The starting design is a nanobody of 120 residues that lies across the β-strands and neighboring loops of a PPC domain-containing protein from Reinekea sp. Nothing here is measured in the lab: the structures and the effect of every substitution are computed predictions.

Target sequence: QELHYGPVPIAMQSDFLASITGTHDADLYVRFSSSPSTTSYDCRPYNSGSLETCALTAPAGTSSAYVMVRGYSAQASDFELTLTYFPE

Starting nanobody: QVQLQESGGGLVQAGGSLRLSCAASGSISSDYPMGWYRQAPGKEREFVAGIYDYRSTSYADSVKGRFTISRDNDTVYLQMNSLKPEDTAVYYCAAIYVRLSRRPRELGYWGQGTQVTVSS

A model of the two together, with the target as the first chain:
């Protein structure tokens, strides 16, 4: 299943941080300017441990970020997604 | 409720330095991102610098190497060196948005601004 979030209005050249914690094998995908897919993303972390994080800097000319949470049982109640960013 | 108050603006010659301060009048978690924006007359407000947790910083390309953001609890600073006339603007402090998927919470606070004028 895929849960999509965005567009998130962000200031270009600022850092965008997305973190996910949860009880299951949910994967985090982040992409600037359009929705990510399993083959199109700017960040898909492979961190060890229970916390997955994307820390990215928005390029010049970028005003939005999109986030996808994907997994076998990826439901909004199964994880906590935190976005830390500077708005446009 | 948080109120942000900027200080340290003023008139300076090109090549000079200024240090801006932004004090929060309430309790802000050290995990709240804080940052600076600026707006020159007739232009859109633009991001200048941000700091997340005392060490994770980001800068607009136009100020990298010249400006340094730092944080001491609820006070954020912007050290501005090698100032150029193009840096002339009103500088705004902001305490940044945080969104949680289970309980969406967006916190955004802006200061009133402090004028920086760089003479050639």
């Amino acid at each position: 299943q895929e849960l999509h979030y965005g567009p998130v209005p962000i200031a270009m050249q600022s850092d965008f941080l997305a973190s996910i914690t949860g009880t299951h094998d949910a994967d985090l995908y982040v992409r600037f300017s359009s929705s990510p897919s399993t083959t199109s993303y700017d960040c898909r972390p492979y961190n060890s441990g229970s916390l997955e994080t994307c820390a990215l800097t928005a390029p010049a000319g970028t005003s939005s970020a999109y986030v996808m949470v994907r997994g076998y049982s990826a439901q909004a109640s199964d994880f906590e997604l935190t976005l830390t960013y500077f708005p446009e | 409720q948080v109120q942000l108050q900027e200080s340290g603006g003023g008139l300076v010659q090109a090549g000079g330095s200024l240090r801006l301060s932004c004090a929060a009048s309430g309790s802000i978690s050290s995990d709240y991102p804080m940052g600076w924006y600026r707006q020159a007359p007739g232009k859109e407000r633009e991001f200048v610098a941000g700091i997340y947790d005392y060490r994770s910083t980001s800068y607009a390309d136009s100020v990298k190497g010249r400006f340094t953001i730092s944080r001491d609890n609820d006070t954020v600073y912007l050290q501005m060196n090698s100032l150029k006339p193009e840096d002339t603007a009103v500088y705004y402090c902001a305490a940044i948005y945080v969104r949680l998927s289970r309980r969406p919470r967006e916190l955004g606070y802006w200061g009133q601004g402090t004028q920086v004028t760089v003479s050639s």

Numbering is sequential along each chain, with no antibody scheme. The binder gathers around target Phe86, touching it with Pro33 of CDR1, Tyr52 of CDR2 and framework residues Tyr37 and Phe47. Tyr52 also hydrogen-bonds to the backbone of target Asp15, while binder Ser58 and Asp61 meet target Ser14 and Gln13, respectively. In CDR3, Ile96 rests against target Pro87, and Arg102 bonds to the backbone of target Ser77. All substitutions are in the binder, and each design is made from and compared with the parent sequence, the best one so far.

The first design carries Met34→Ile/Gly35→Tyr/Ser58→Tyr/Arg99→Gln, and predicted binding is reduced. In the parent sequence, Met34 and Gly35 graze target Phe86, Ser58 lies against target Ser14, and Arg99 brushes target Leu81 and Thr82. The variant cannot be placed reliably on the target. Two large rings replacing small residues could crowd the interface, but no one substitution can be blamed.

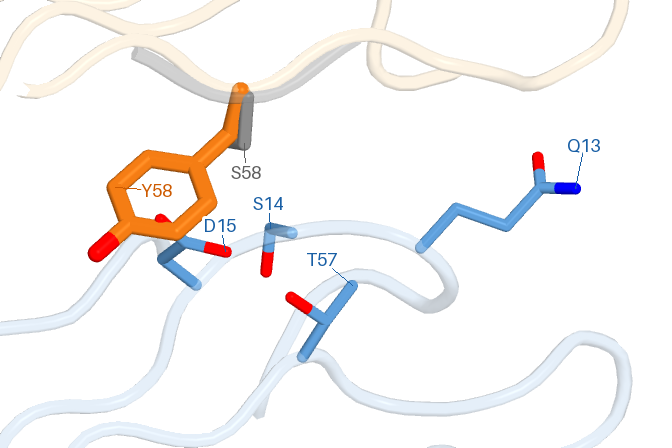
Ser58→Tyr overlaid on the parent pose near target Gln13, Ser14 and Asp15, with the old side chain gray, the new one orange and target residues blue. Dashes in these pictures mark polar contacts in a single prediction; some don't hold up in repeat predictions, and the text doesn't count them.

With Val98→Tyr, predicted binding is essentially unchanged. This CDR3 valine makes only glancing contact with target Thr82 and Leu83. The variant's pose is uncertain, so we cannot say where the larger ring goes. Valine stays.

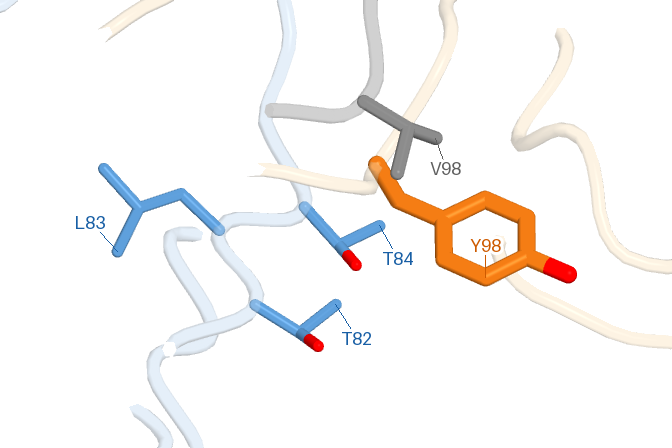
Val98→Tyr beside target Thr82, Leu83 and Thr84.

Arg102→Gly also leaves predicted binding about where it was. The hydrogen bond to the target Ser77 backbone disappears, and glycine just skims target Ala76 and Phe79. Meanwhile binder Ser101 settles against Phe79 and bonds to its backbone, which may offset the loss. The parent sequence is retained.

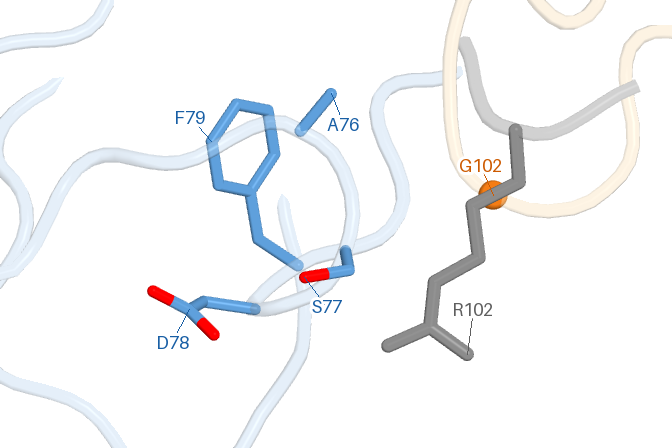
Arg102→Gly near target Ala76, Ser77 and Phe79.

Gly35→Tyr, now on its own, is computed to be unfavorable. The glycine lies at the edge of target Phe86, and the variant has no dependable pose. A tyrosine probably needs more room than this position offers. The substitution could account for the first design's decline, although that does not clear its companions.

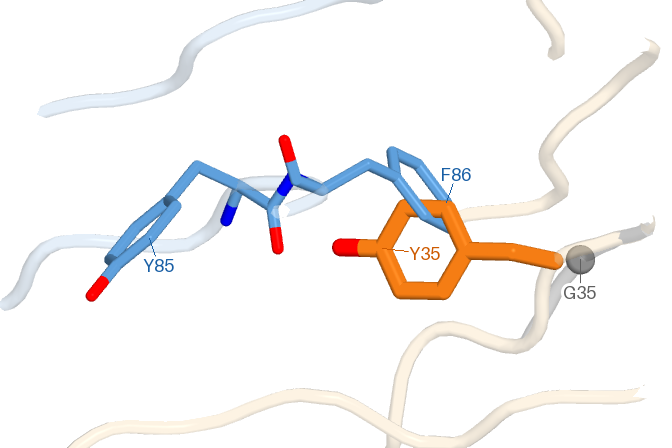
Gly35→Tyr overlaid on the parent pose beside target Tyr85 and Phe86.

For Tyr97→Asn, predicted affinity holds roughly steady. The CDR3 tyrosine lightly touches target Leu83 and Thr84, whereas the asparagine amide hydrogen-bonds to Thr84. Binder Tyr52 also picks up target Leu17. New contacts need not add up to a net gain, and the substitution is not kept.

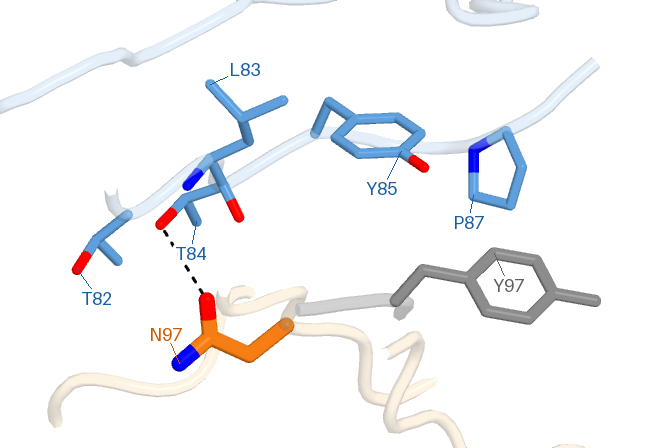
Tyr97→Asn with target Thr82, Leu83 and Thr84.

Predicted affinity decreases with Pro33→Tyr/Ser58→Tyr/Ile96→Leu/Leu100→Ala. The original residues span the site: Pro33 meets target Thr84 and Phe86, Ser58 meets Ser14, Ile96 meets Pro87, and Leu100 skirts Glu80 through Thr82. No trustworthy pose emerges. Added bulk at 33 or 58 and lost hydrophobic surface at 100 are plausible causes that this design cannot separate.

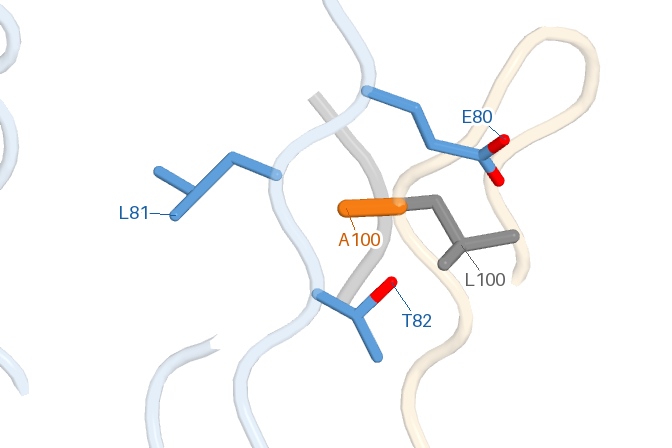
Leu100→Ala overlaid on the parent pose beside target Glu80, Leu81 and Thr82.

The combination Tyr59→Asp/Tyr97→Leu/Leu100→Asp/Ser101→Phe reduces predicted binding. All four original residues make marginal contacts, Tyr59 with target Gln13 and the others mainly along target Phe79 through Thr84. The variant's placement is unresolved. An aspartate at 100 might be repelled by target Glu80, but that is conjecture.

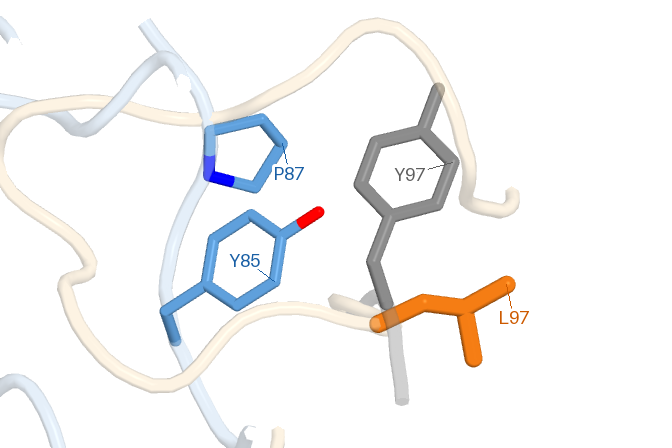
Tyr97→Leu overlaid on the parent pose, with target Tyr85 and Pro87.

Ser58→Pro has little effect on predicted binding. The serine sits against target Ser14, and proline keeps the position small while removing its hydroxyl and restricting the backbone. Because the new pose is uncertain, contacts cannot explain the result. Serine remains.

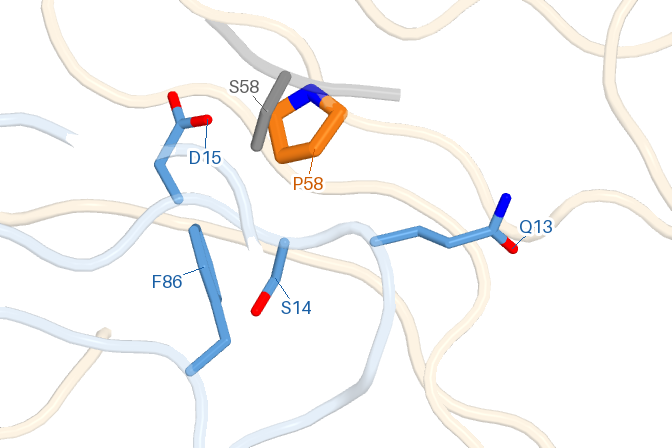
Ser58→Pro near target Gln13, Ser14 and Asp15.

With Ile96→His, predicted binding is improved. Isoleucine at this CDR3 position contacts only target Pro87. Histidine keeps that contact, lies against target Tyr85 and hydrogen-bonds to it. Its flat ring offers both packing surface and polar nitrogens, which seems to suit this end of the site. Elsewhere, binder Tyr52 reaches target Leu17 and binder Ser101 reaches target Phe79. This design becomes the parent sequence.

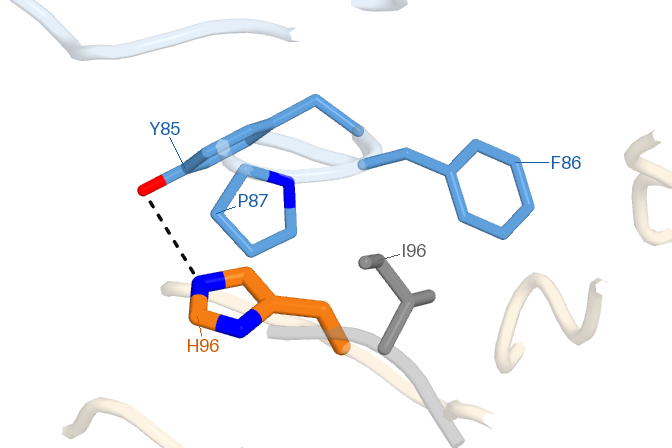
Ile96→His beside target Tyr85, Phe86 and Pro87.

On this background, Tyr97→Leu decreases predicted affinity. In the new parent sequence, Tyr97 rests on target Thr82. Leucine only grazes Thr82 through Thr84, and binder Ser101 loses its contact with target Phe79. Hydrophobic character alone apparently does not replace the tyrosine.

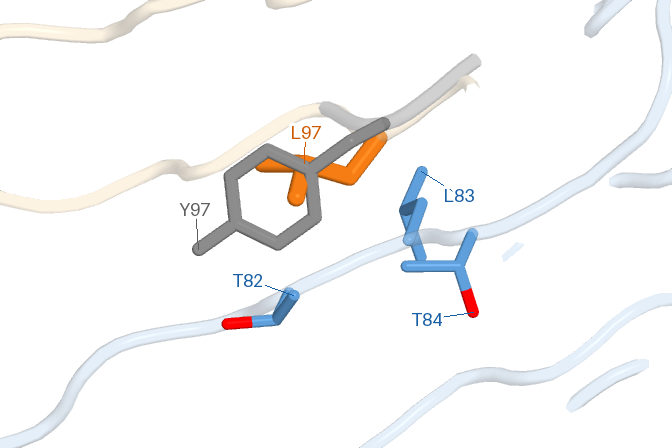
Tyr97→Leu along target Thr82, Leu83 and Thr84.

Arg102→Gly is tested again, now alongside His96, and predicted binding is practically unchanged. Arginine lies against target Ser77, while glycine makes no persistent contact. Two neutral results suggest that the long, charged side chain contributes little. The parent sequence stands.

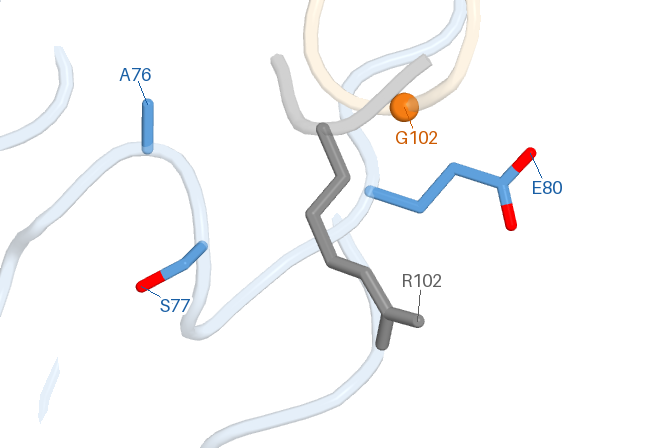
Arg102→Gly near target Ala76, Ser77 and Glu80.

Tyr97→Gln is computed to be unfavorable. Glutamine preserves the contact with target Thr82 and adds a hydrogen bond to target Thr84. However, binder Phe47 and Asp61 lose their packing against target Gln13, and binder Arg99 loses its packing against target Glu80. Such scattered losses suggest that the whole binder shifts. Asparagine was tolerated before His96 arrived, so the preference for tyrosine may depend on the surrounding sequence.

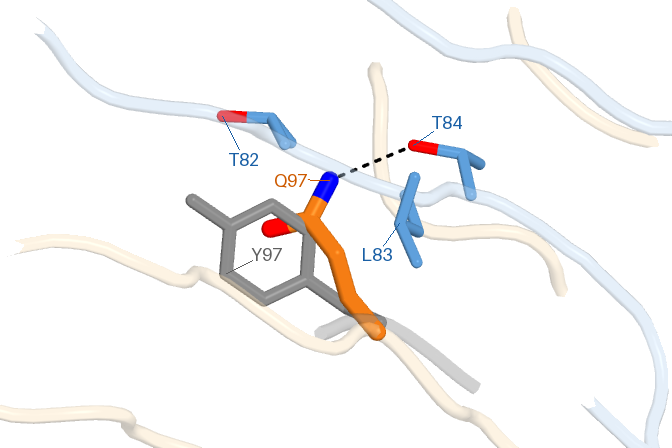
Tyr97→Gln along target Thr82, Leu83 and Thr84.

With Pro33→Ala/Tyr52→Ile/Leu100→Ile/Arg102→Gly, predicted affinity increases greatly. Ala33 keeps proline's contacts with target Thr84 and Phe86 and adds Tyr85. Ile52 gives up the hydrogen bond to the target Asp15 backbone but still lies against Asp15, Leu17, Thr84 and Phe86. Like the leucine before it, Ile100 contacts target Tyr5, Leu81 and Leu83 and pairs its backbone with Leu81. Gly102 trades the target Ser77 contact for a backbone hydrogen bond with Ala76.

New hydrogen bonds also join the binder Asp31 backbone to target Thr84, binder Ser56 to target Asp15, and binder His96 to the target Tyr85 backbone. Binder Tyr37 and Phe47 lose packing against target Phe86 and Gln13, respectively. Smaller side chains may let the proteins approach more closely, and β-branched isoleucine suits a strand-like backbone. Still, no single substitution earns the credit, and Gly102 alone was neutral twice. All four are carried forward.

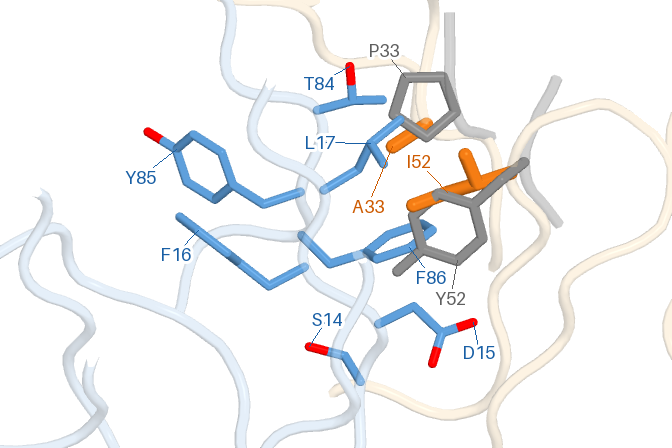
Tyr52→Ile and Pro33→Ala with target Asp15, Leu17, Thr84, Tyr85 and Phe86.

Asp31→Leu is computed to be favorable. This CDR1 position bonds to target Thr84 through its backbone both before and after, and the gain in contact is between binder Tyr97 and Thr84. Removing a charge near an acidic target may help, or leucine may support the neighboring loop, but the contacts do not settle this. Leu31 joins the parent sequence.

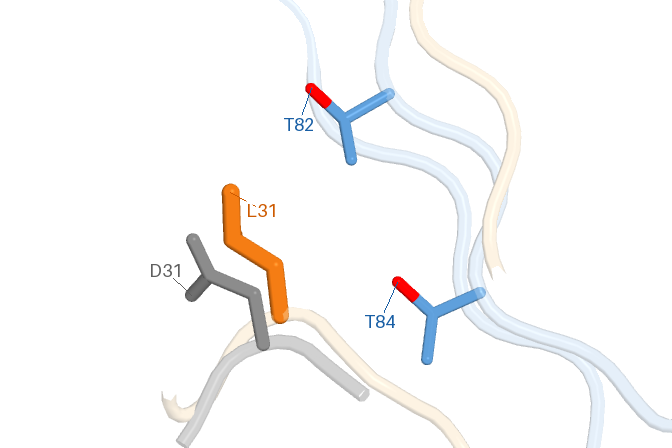
Asp31→Leu near target Thr82 and Thr84.

After Asp53→Ser, predicted binding is much the same. The CDR2 aspartate has no stable target contact, and serine merely brushes target Leu17. Removing a negative charge is evidently no general recipe, and Asp53 stays.

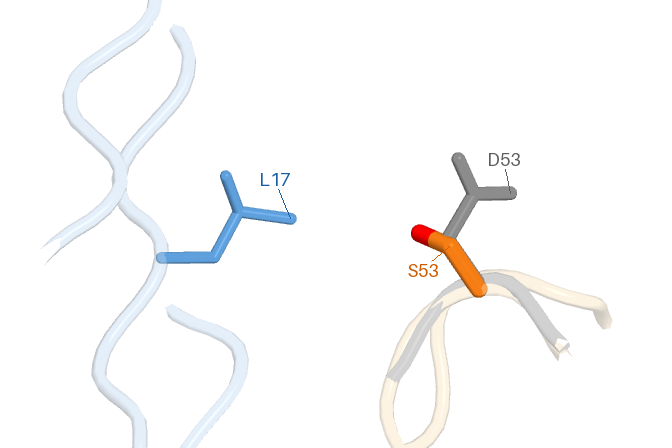
Asp53→Ser near target Leu17.

Predicted binding is sharply reduced by Ile51→Trp/Ser56→Gly/Ser58→Arg/Tyr97→Ser. In the parent sequence, Ile51 grazes target Phe86, Ser56 hydrogen-bonds to target Asp15, and Ser58 lies against target Ser14 and Asp15 while bonding to the Asp15 backbone. Tyr97 covers target Thr82 and Thr84. The variant has no reliable pose. Losing both hydroxyls, adding bulk to CDR2 and removing the ring at 97 could each contribute, and placing arginine near an aspartate does not rescue the combination.

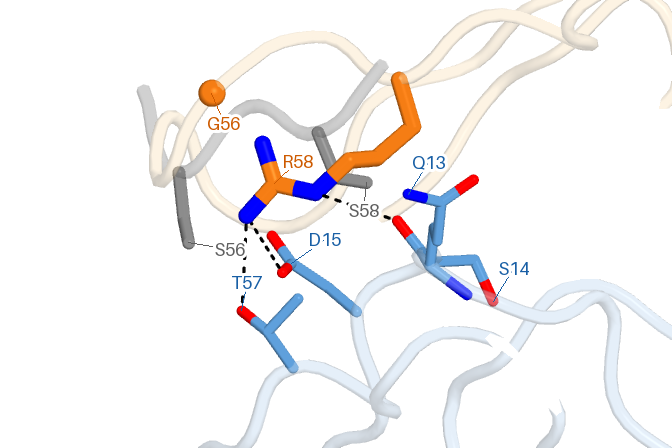
Ser58→Arg and Ser56→Gly overlaid on the parent pose near target Gln13, Ser14 and Asp15.

For Leu31→His/Ile51→Gln/His96→Leu/Arg99→Tyr, predicted affinity decreases steeply. His31 loses the backbone bond to target Thr84, while Gln51 remains at the fringe of target Phe86. Leu96 touches target Phe86 and Pro87 but gives up both the packing and the hydrogen bond with Tyr85. Tyr99 exchanges a salt bridge with target Glu80 for contact and backbone pairing with target Leu83.

Binder Ser101 gains a bond to the target Leu81 backbone, but binder Ala33 comes away from target Thr84 and Tyr85, and binder Gly102 releases target Ala76. The loss at 96 fits the earlier benefit of histidine, though its share of the decline is unknown. None of these substitutions is kept.

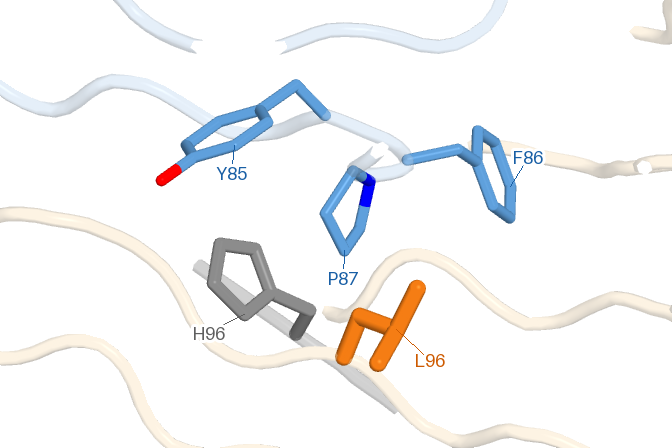
His96→Leu beside target Tyr85, Phe86 and Pro87.

The best design overall therefore carries Asp31→Leu/Pro33→Ala/Tyr52→Ile/Ile96→His/Leu100→Ile/Arg102→Gly. Its predicted binding is greatly improved over the start, and its interface is modelled with confidence.

Final nanobody: QVQLQESGGGLVQAGGSLRLSCAASGSISSLYAMGWYRQAPGKEREFVAGIIDYRSTSYADSVKGRFTISRDNDTVYLQMNSLKPEDTAVYYCAAHYVRISGRPRELGYWGQGTQVTVSS

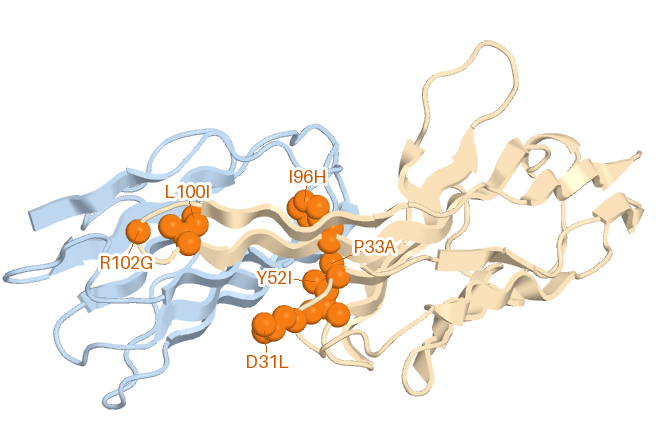
The whole final complex, with the target pale blue, the binder pale orange and the side chains that differ from the start as orange spheres.

Against this target, the predictions favor a CDR3 that runs along the strand from Glu80 to Thr84. Binder Val98 and Ile100 pair their backbones with target Leu83 and Leu81, Ile100 supplies hydrophobic contact with target Tyr5 and Leu81, and Arg99 offers a positive charge to target Glu80. At binder position 96 they favor histidine, which both packs and hydrogen-bonds at target Tyr85. Beside it, tyrosine at 97 covers target Thr82 and Thr84, and leucine at 31 is preferred to aspartate.

Around target Phe86, the favored design uses compact nonpolar residues, Ala33 and Ile52, together with framework Phe47, while Tyr37 bonds to the target Pro87 backbone. The target strand from Gln13 to Asp15 is met by small polar side chains at binder Ser56, Ser58 and Asp61. Evidence for most of these comes from combined substitutions or modelled contacts, so it is weaker than that for positions 31, 96 and 97.

The predictions argue against tyrosine at binder position 35, and against leucine or glutamine at 97 once His96 is present. More tentatively, they discourage bulky residues at 33, 51 and 58 and the loss of the salt bridge at 99. An added hydrogen bond is worth pursuing only when the rest of the modelled interface stays seated.